# A minibinder interface on a Ferruginibacter aspartic protease

A tyrosine projected from a helix of the target, the clan AA aspartic protease of Ferruginibacter sp., and met two helices of a 71-residue minibinder at once. Everything said here about binding, structures and outcomes alike, came from computational prediction and was not measured.

Target sequence: MGLTYATVELAYQYDEYKNEEGLLPFNEIRKWSGQFMIDTGAIRMAINEEIKEKPGLKKAIMMNVALADGSIEQAELVGGIRVRFGDRICYTDAFVLPGANEPLLGAIPLQGMDLVLIPSENKLEYNPKHPDGALFSLK

Starting binder sequence: MSELEKVKKILKNLVKDLLEDDGFEDVEIDDIEFTDEEVEKAAQLYKNGQNLADFFFYAMKLVVKWKKKNQ

Structure prediction before any mutation:
Amino acid sequence: MGLTYATVELAYQYDEYKNEEGLLPFNEIRKWSGQFMIDTGAIRMAINEEIKEKPGLKKAIMMNVALADGSIEQAELVGGIRVRFGDRICYTDAFVLPGANEPLLGAIPLQGMDLVLIPSENKLEYNPKHPDGALFSLK
Amino acid sequence: MSELEKVKKILKNLVKDLLEDDGFEDVEIDDIEFTDEEVEKAAQLYKNGQNLADFFFYAMKLVVKWKKKNQ
């Protein structure tokens, strides 16, 4: 079928944690909302430099990744990302893609939010077997 | 370098970066200390990681702990 996109909100988890600890007002939690391409062939979420900067996701580590040709390259990984689709959330990390590459929502956040892709409709939905969403509070 | 020392170094850099985000720009990496138990826990979280969300969150907890001790 065609490409599937979904709008999600990202928030900086450290800001949320600081808010919980009484160290940061709620209205100062850094957030961003935008479209991600749904890519069930990817494992991790991927963002670009613009998306990294807007919710303040500046804390990165470098990881070695194996490319399809067997070579090893370093990739920037940012963590502490709260992802939200509707009423579903997860906490995850993301690779930072160079330039203006299209951001990708991979298997980890899809499973963490208990979402299913309906390919015939190009649509991301809540898993119909778990409509309440409450079952994933510890992922 | 050992895996434990590698993780400790990653953790120190991350904690320093989070402290800088909070305006603690004069903290030197060598002034950031962890107990052996904290390093072991961080290493366990790092080791398990196709998703390092718990490792990053643990670092955030350590930053808040540091701030409470140093205020």
């Amino acid at each position: 079928m065609g490409l599937t996109y979904a709008t999600v909100e990202l928030a900086y988890q450290y800001d949320e944690y600081k808010n919980e600890e009484g160290l940061l007002p709620f209205n100062e939690i850094r957030k961003w909302s935008g479209q991600f391409m749904i890519d069930t062939g990817a494992i991790r979420m991927a963002i670009n430099e613009e998306i990294k900067e807007k919710p303040g996701l500046k804390k990165a580590i470098m990881m070695n990744v194996a490319l399809a040709d067997g070579s090893i390259e370093q990739a920037e990984l940012v963590g502490g990302i709260r992802v939200r689709f509707g009423d579903r959330i997860c906490y995850t990390d993301a690779f930072v893609l160079p330039g203006a590459n299209e951001p990708l929502l991979g298997a980890i956040p899809l499973q963490g939010m208990d979402l299913v892709l309906i390919p015939s409709e190009n649509k991301l939905e809540y898993n119909p077997k778990h409509p309440d969403g409450a079952l994933f509070s510890l992922k | 370098m050992s895996e434990l020392e590698k993780v400790k170094k990653i953790l120190k850099n991350l904690v320093k970066d989070l402290l800088e985000d909070d305006g603690f720009e004069d903290v030197e990496i060598d002034d950031i200390e962890f107990t052996d138990e904290e390093v072991e826990k961080a290493a366990q979280l790092y080791k398990n990681g196709q998703n390092l969300a718990d490792f990053f969150f643990y670092a955030m907890k350590l930053v808040v702990k540091w701030k409470k001790k140093n205020q």

That tyrosine, target Y14, lay against L18 and D22 of binder helix 1 and M60 and V63 of binder helix 3. Helix 3 also covered target Y17 and the strand residues I61, L77 and Y91, while the binder loop preceding it reached target R44 and I108. Each trial was made from the best design so far and compared with it.

## Helix 1 and the surrounding contacts

Trial 1 introduced L18Y in helix 1, and the design was predicted to bind more tightly. The leucine had rested against target Y14 and K59; tyrosine kept both and also reached target Y12, to which binder D21 gained a hydrogen bond. The longer aromatic side chain probably covered this patch of rings and lysine methylenes more fully. L18Y was carried forward.

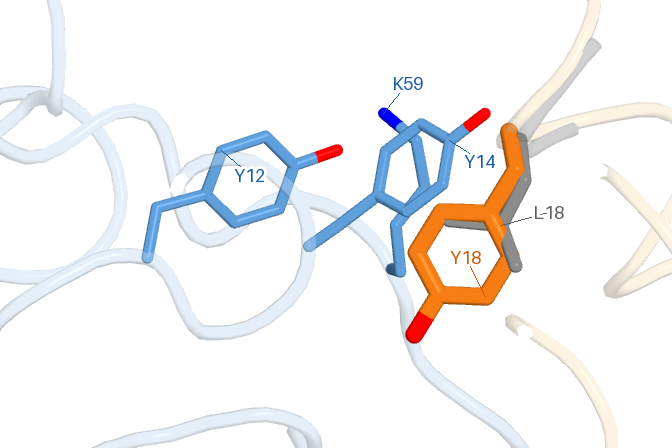
L18Y beside target Y12, Y14 and K59, with the old side chain gray, the new one orange and target residues blue. Dashes in these pictures mark polar contacts in a single prediction; the discussion ignores those that don't recur across predictions.

In trial 2, Y18D+N51M+K68R gave a design predicted to bind much more weakly. Aspartate formed a hydrogen bond with target Y14 and a salt bridge with target K18, but left target Y12 and K59. In the loop, methionine lost the asparagine's contact with target I108, while binder R68 kept the salt bridge to target E21. New polar contacts seemingly could not offset the lost packing, although no replacement was isolated.

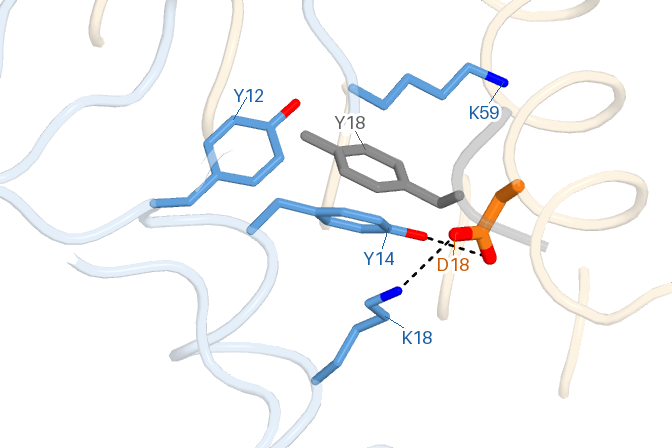
Y18D with target Y12, Y14, K18 and K59.

Trial 3 combined Y18E+L52F+M60F and was predicted to bind more weakly. Glutamate retained the tyrosine's neighbours and hydrogen-bonded to target Y12, while binder D21 lost its own bond there. In helix 3, F52 reached target M63, and F60 exchanged target Y17 for Y12 and G80. Charge at binder position 18 or bulk in helix 3 may have outweighed the wider contact.

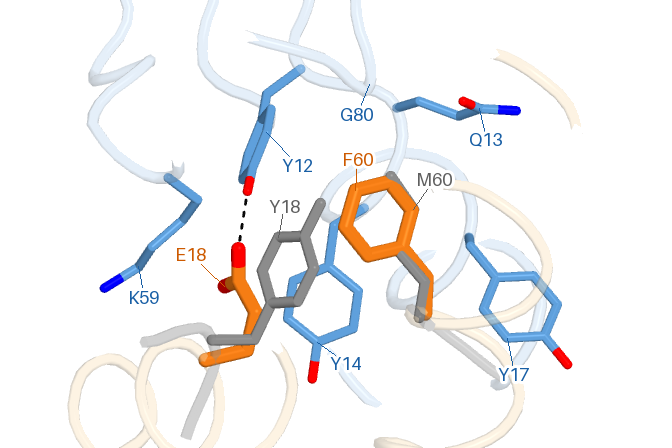
M60F and Y18E among target Y12, Q13, Y14, Y17, K59 and G80.

With L14A+N51Q+A53G, the binder of trial 4 was predicted to bind far more weakly. Glutamine stayed on target I108 and added a hydrogen bond to target T92. However, binder A14 lost the leucine's faint contact with target K59, and glycine only grazed target Y91, against which alanine had sat. Trimming the leucine and placing glycine in helix 3 may also have loosened the binder's fold.

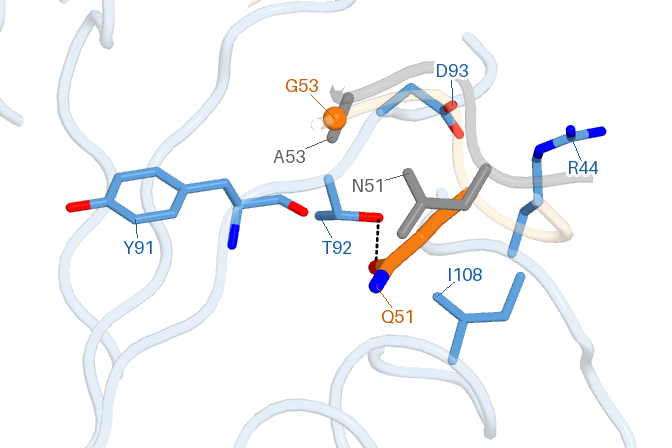
N51Q and A53G near target R44, Y91, T92, D93 and I108.

Trial 5 tested Y18W alone, yielding a binder predicted to bind more weakly. Tryptophan still lay against target Y14 and K59, but a hydrogen bond replaced the packing against target Y12, and binder D21 lost its bond to that residue. Tyrosine thus appeared to fit by shape, reaching further than leucine without the bulk of an indole or the charge of an acid.

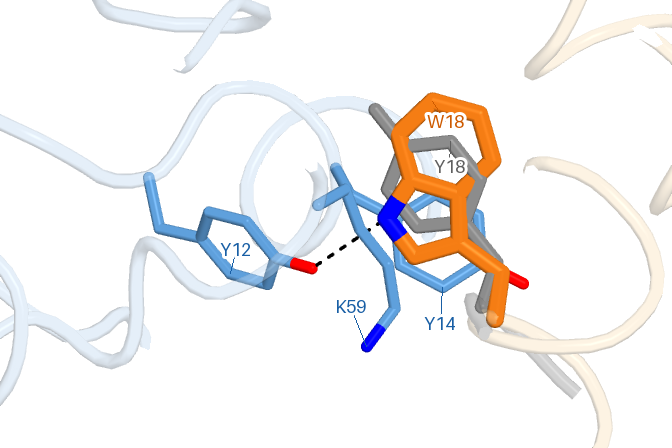
Y18W beside target Y12, Y14 and K59.

## Helix 3 and the preceding loop

The F56Q design of trial 6 was predicted to bind more weakly. The phenylalanine in helix 3 had bridged target I61 and G79, whereas glutamine kept only G79. A polar amide was probably a poor substitute for a flat, nonpolar ring against the target isoleucine.

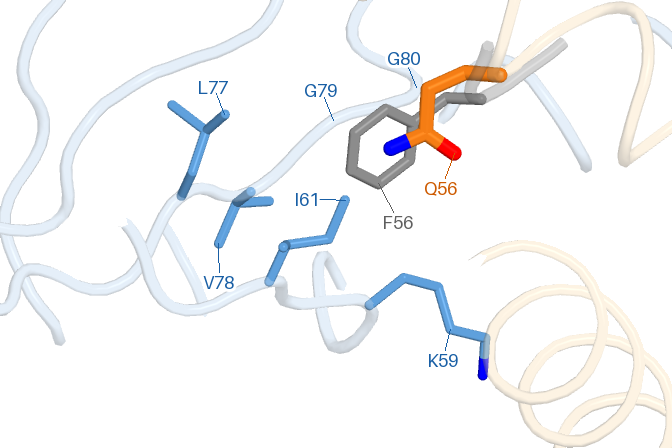
F56Q with target K59, I61, L77, V78, G79 and G80.

Trial 7 made L52R+F57N+V63M, and the result was predicted to bind much more weakly. Arginine gave up the leucine's contact with target L77 and its backbone hydrogen bond to target D93; it touched target M63 but brought positive charge close to target R44. Asparagine lost the phenylalanine's hold on target Y17, while the new methionine stayed on target Y14. Repulsion and lost hydrophobic contact were both plausible causes.

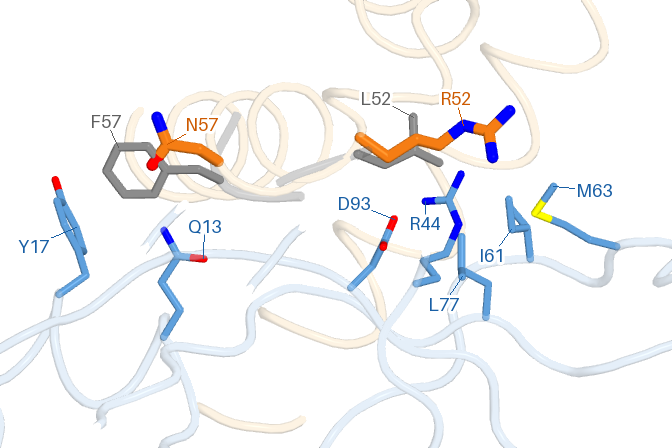
L52R and F57N among target Q13, Y17, R44, M63, L77 and D93.

After M60I in trial 8, the design was predicted to bind about as tightly as before. Isoleucine met target Q13, Y14 and Y17 just as methionine had, and binder F57 regained contact with target Q13. Either medium-sized hydrophobic side chain seemed adequate, and the replacement was not kept.

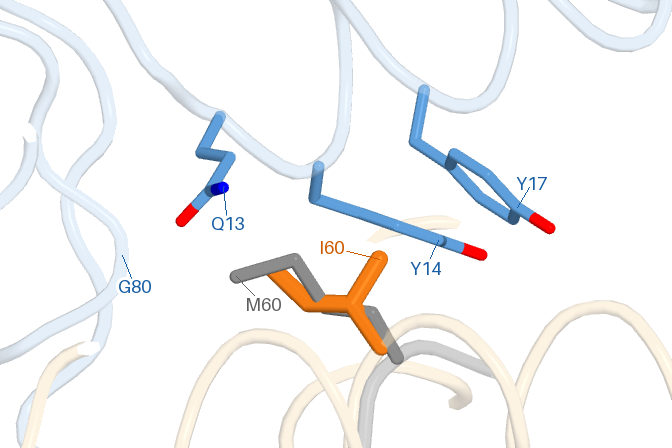
M60I with target Q13, Y14, Y17 and G80.

Trial 9, Q50M, left predicted binding essentially unchanged. Methionine added contact with target I43 and preserved this loop position's backbone hydrogen bond to target R44. A bond involving the main chain could plausibly tolerate either side chain. The best design so far still carried only L18Y.

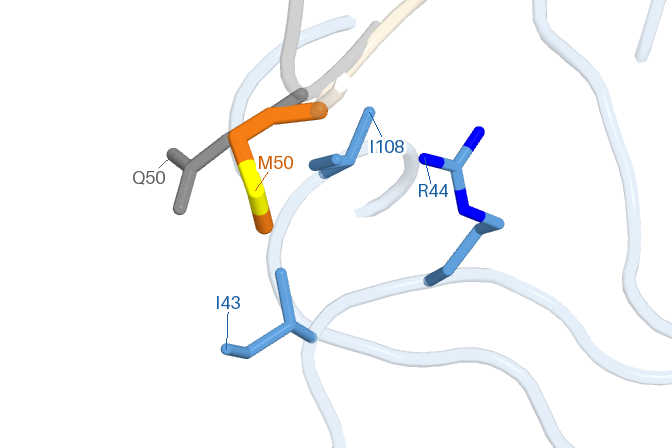
Q50M near target I43, R44 and I108.

The pair K41E+M60F, in trial 10, produced a binder predicted to bind far more weakly. Position 41, in binder helix 2, had no stable target contact with either residue. Phenylalanine kept the methionine's partners and added target G80, while binder D21 lost its hydrogen bond to target Y12. These contacts did not explain so large a decline; crowding by the ring and an indirect effect of the charge reversal both remained possible.

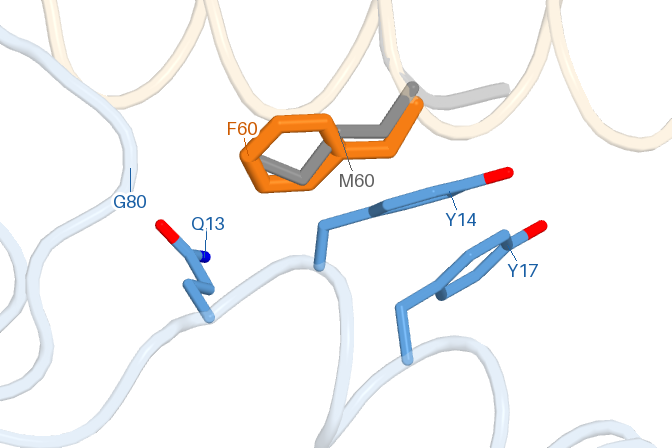
M60F with target Q13, Y14, Y17 and G80.

## Both helices and the rim of the site

Trial 11 placed L14E+Y18E+D22Q in helix 1, and this variant was predicted to bind much more weakly. No reliable arrangement of the complex emerged, so its new contacts could not be read. The replacements removed the ring that had covered target Y12, Y14 and K59 and the acid paired with target K18, and put charge in place of a leucine; any of these may have contributed.

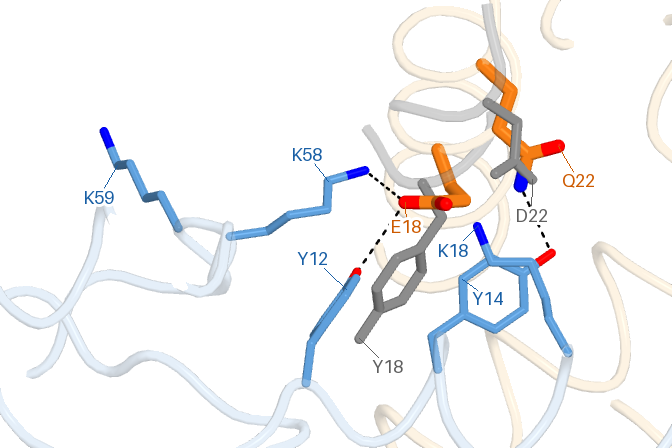
Y18E and D22Q with target Y12, Y14, K18, K58 and K59.

The design from trial 12, L14A+L52R+M60L, was predicted to bind far more weakly. Its placement on the target was too uncertain to assign contacts. L14A and L52R had each appeared in an earlier unfavorable combination, and arginine near target R44 was again a suspect, but neither was tested alone.

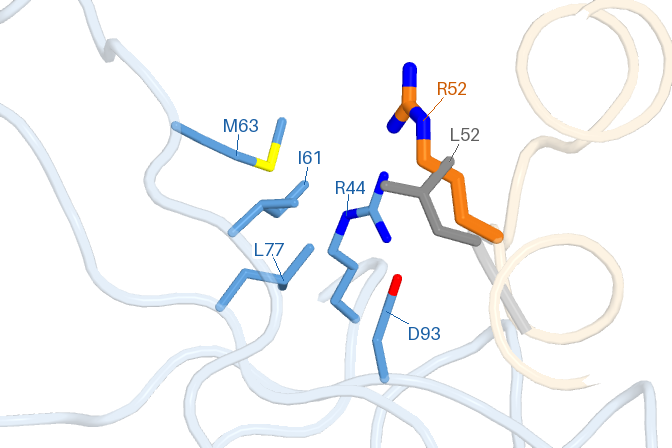
L52R with target R44, I61, M63, L77 and D93.

In trial 13, E20K+G49Q+M60I gave a design predicted to bind more tightly. Binder position 20, in helix 1, made no lasting target contact before or after. Glutamine retained the loop glycine's backbone hydrogen bond to target R44, and isoleucine again met target Q13, Y14 and Y17. Since M60I alone had been neutral, the gain probably involved the other replacements or the combination, though the contacts did not reveal how. All three were carried forward.

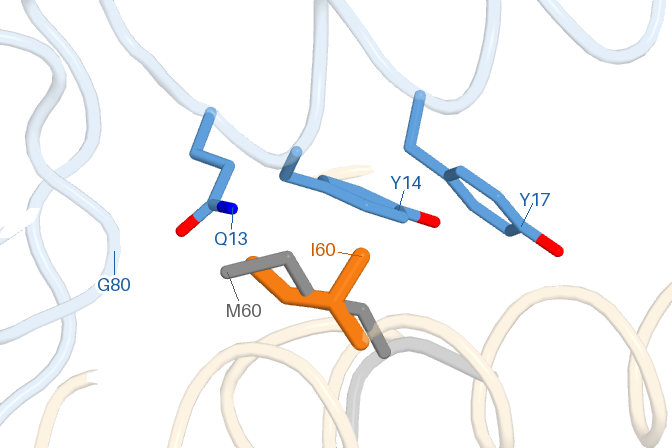
M60I beside target Q13, Y14, Y17 and G80.

Trial 14 introduced D22V+A53R+K67F and was predicted to bind much more weakly. Valine only brushed target K18, losing the aspartate's salt bridge to it and hydrogen bond to target Y14. Arginine lay against target Y91 where alanine had touched target T92, and phenylalanine, late in helix 3, scarcely reached target L23. The missing acid, or a long side chain in an alanine's space, could have been responsible.

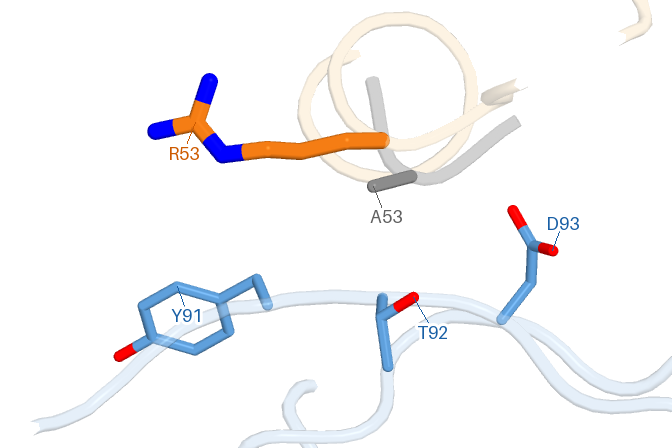
A53R near target Y91, T92 and D93.

With D22Y alone, in trial 15, the binder was predicted to bind more weakly. Tyrosine spread over target Y14, K18 and R30 and hydrogen-bonded to target D15 and R30. It nevertheless lost the aspartate's hydrogen bond to target Y14 and salt bridge to target K18, suggesting that a well-placed carboxylate mattered more than broader contact.

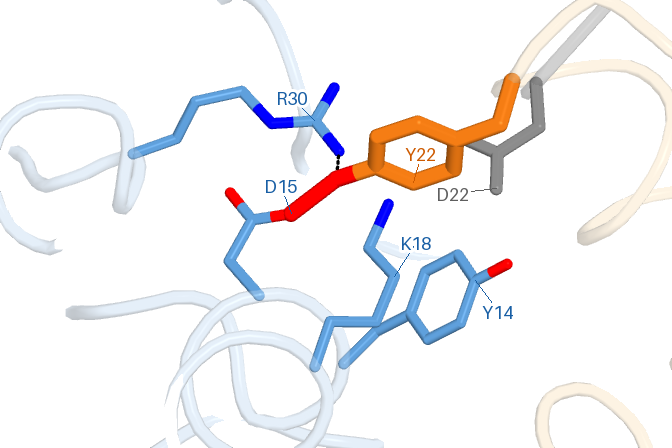
D22Y among target Y14, D15, K18 and R30.

Trial 16 paired D22E+K67L, and the result was predicted to bind more tightly. Glutamate preserved the aspartate's interactions with target Y14 and K18. The binder lysine had skimmed both residues, whereas leucine skimmed only Y14; elsewhere, binder F56 gained target L77 and D93. A longer reach for the acid, or less positive charge near target K18, may have helped, but the effects were not separated. Both replacements were kept.

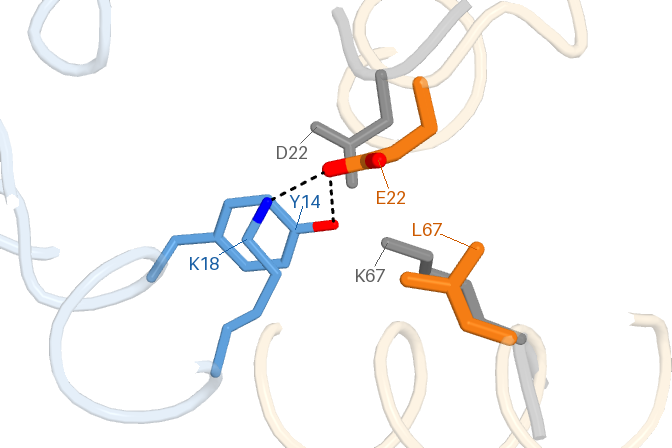
D22E and K67L beside target Y14 and K18.

The D17S variant of trial 17 was predicted to bind about as tightly as the best design so far. Serine, like aspartate, rested against target K59, so negative charge at this helix 1 position appeared dispensable. Binder F56 lost contact with target L77 and D93 at no evident cost. The replacement was not retained.

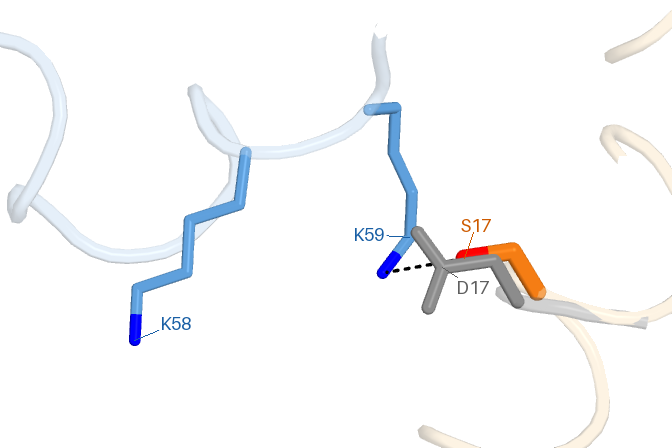
D17S near target K58 and K59.

Trial 18 made D30E+I60M+V63A, giving a binder predicted to bind more weakly. Binder loop position 30 remained without a stable target partner. Methionine touched target G80 in place of the isoleucine's contact with target Y17, and alanine, like valine, met target Y14. Because methionine and isoleucine had earlier been interchangeable, thinner coverage by alanine was a reasonable but untested explanation.

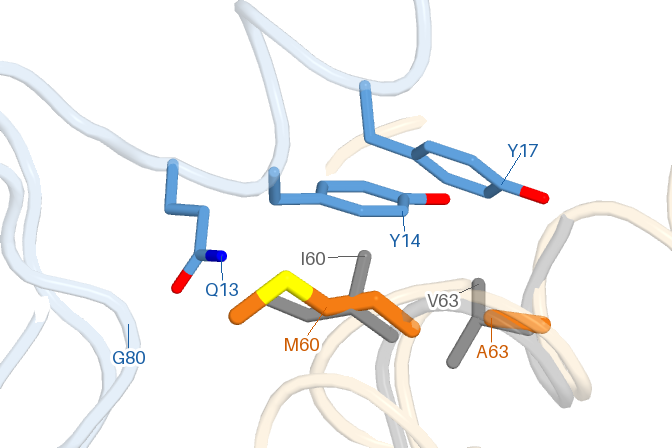
I60M and V63A with target Q13, Y14, Y17 and G80.

## The interface as a whole

The overall best design came from trial 16 and carried L18Y+E20K+D22E+G49Q+M60I+K67L. It was predicted to bind much more tightly than the starting binder, with a confidently modelled interface.

Final binder sequence: MSELEKVKKILKNLVKDYLKDEGFEDVEIDDIEFTDEEVEKAAQLYKNQQNLADFFFYAIKLVVKWLKKNQ

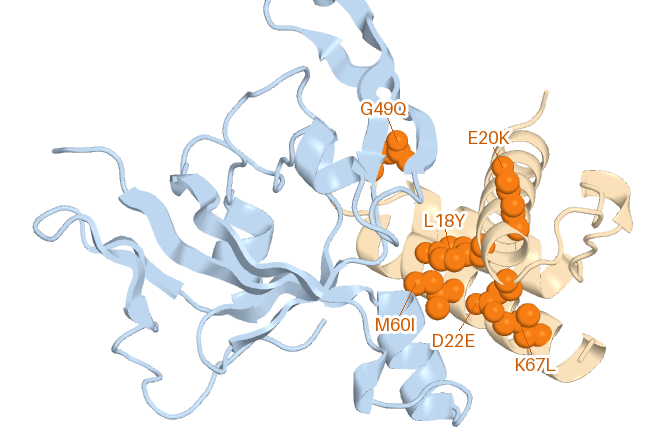
The final complex, with the target pale blue, the binder pale orange and side chains that differ from the start as orange spheres.

The predictions favored a binder that enclosed target Y14 between two helices. On helix 1, this meant tyrosine at position 18, spanning target Y12, Y14 and K59, and an acid at position 22 to engage target Y14 and K18. On helix 3, it meant phenylalanine at position 56 against target I61, and isoleucine or methionine at position 60. Evidence from combined replacements also supported keeping binder L52 and A53 against the target strands, F57 on target Y17 and V63 on target Y14. Binder positions 17, 49 and 50 accepted the alternatives tried.

The predictions disfavored tryptophan at binder position 18, tyrosine at 22 and glutamine at 56, each tested alone. With less certainty, they argued against acids at binder position 18, arginine at 52 near target R44, phenylalanine at 60 and removal of the leucine at 14. Added contacts often brought no predicted gain, and the favored designs were those that preserved both the hydrophobic packing and the charge pairing with target K18.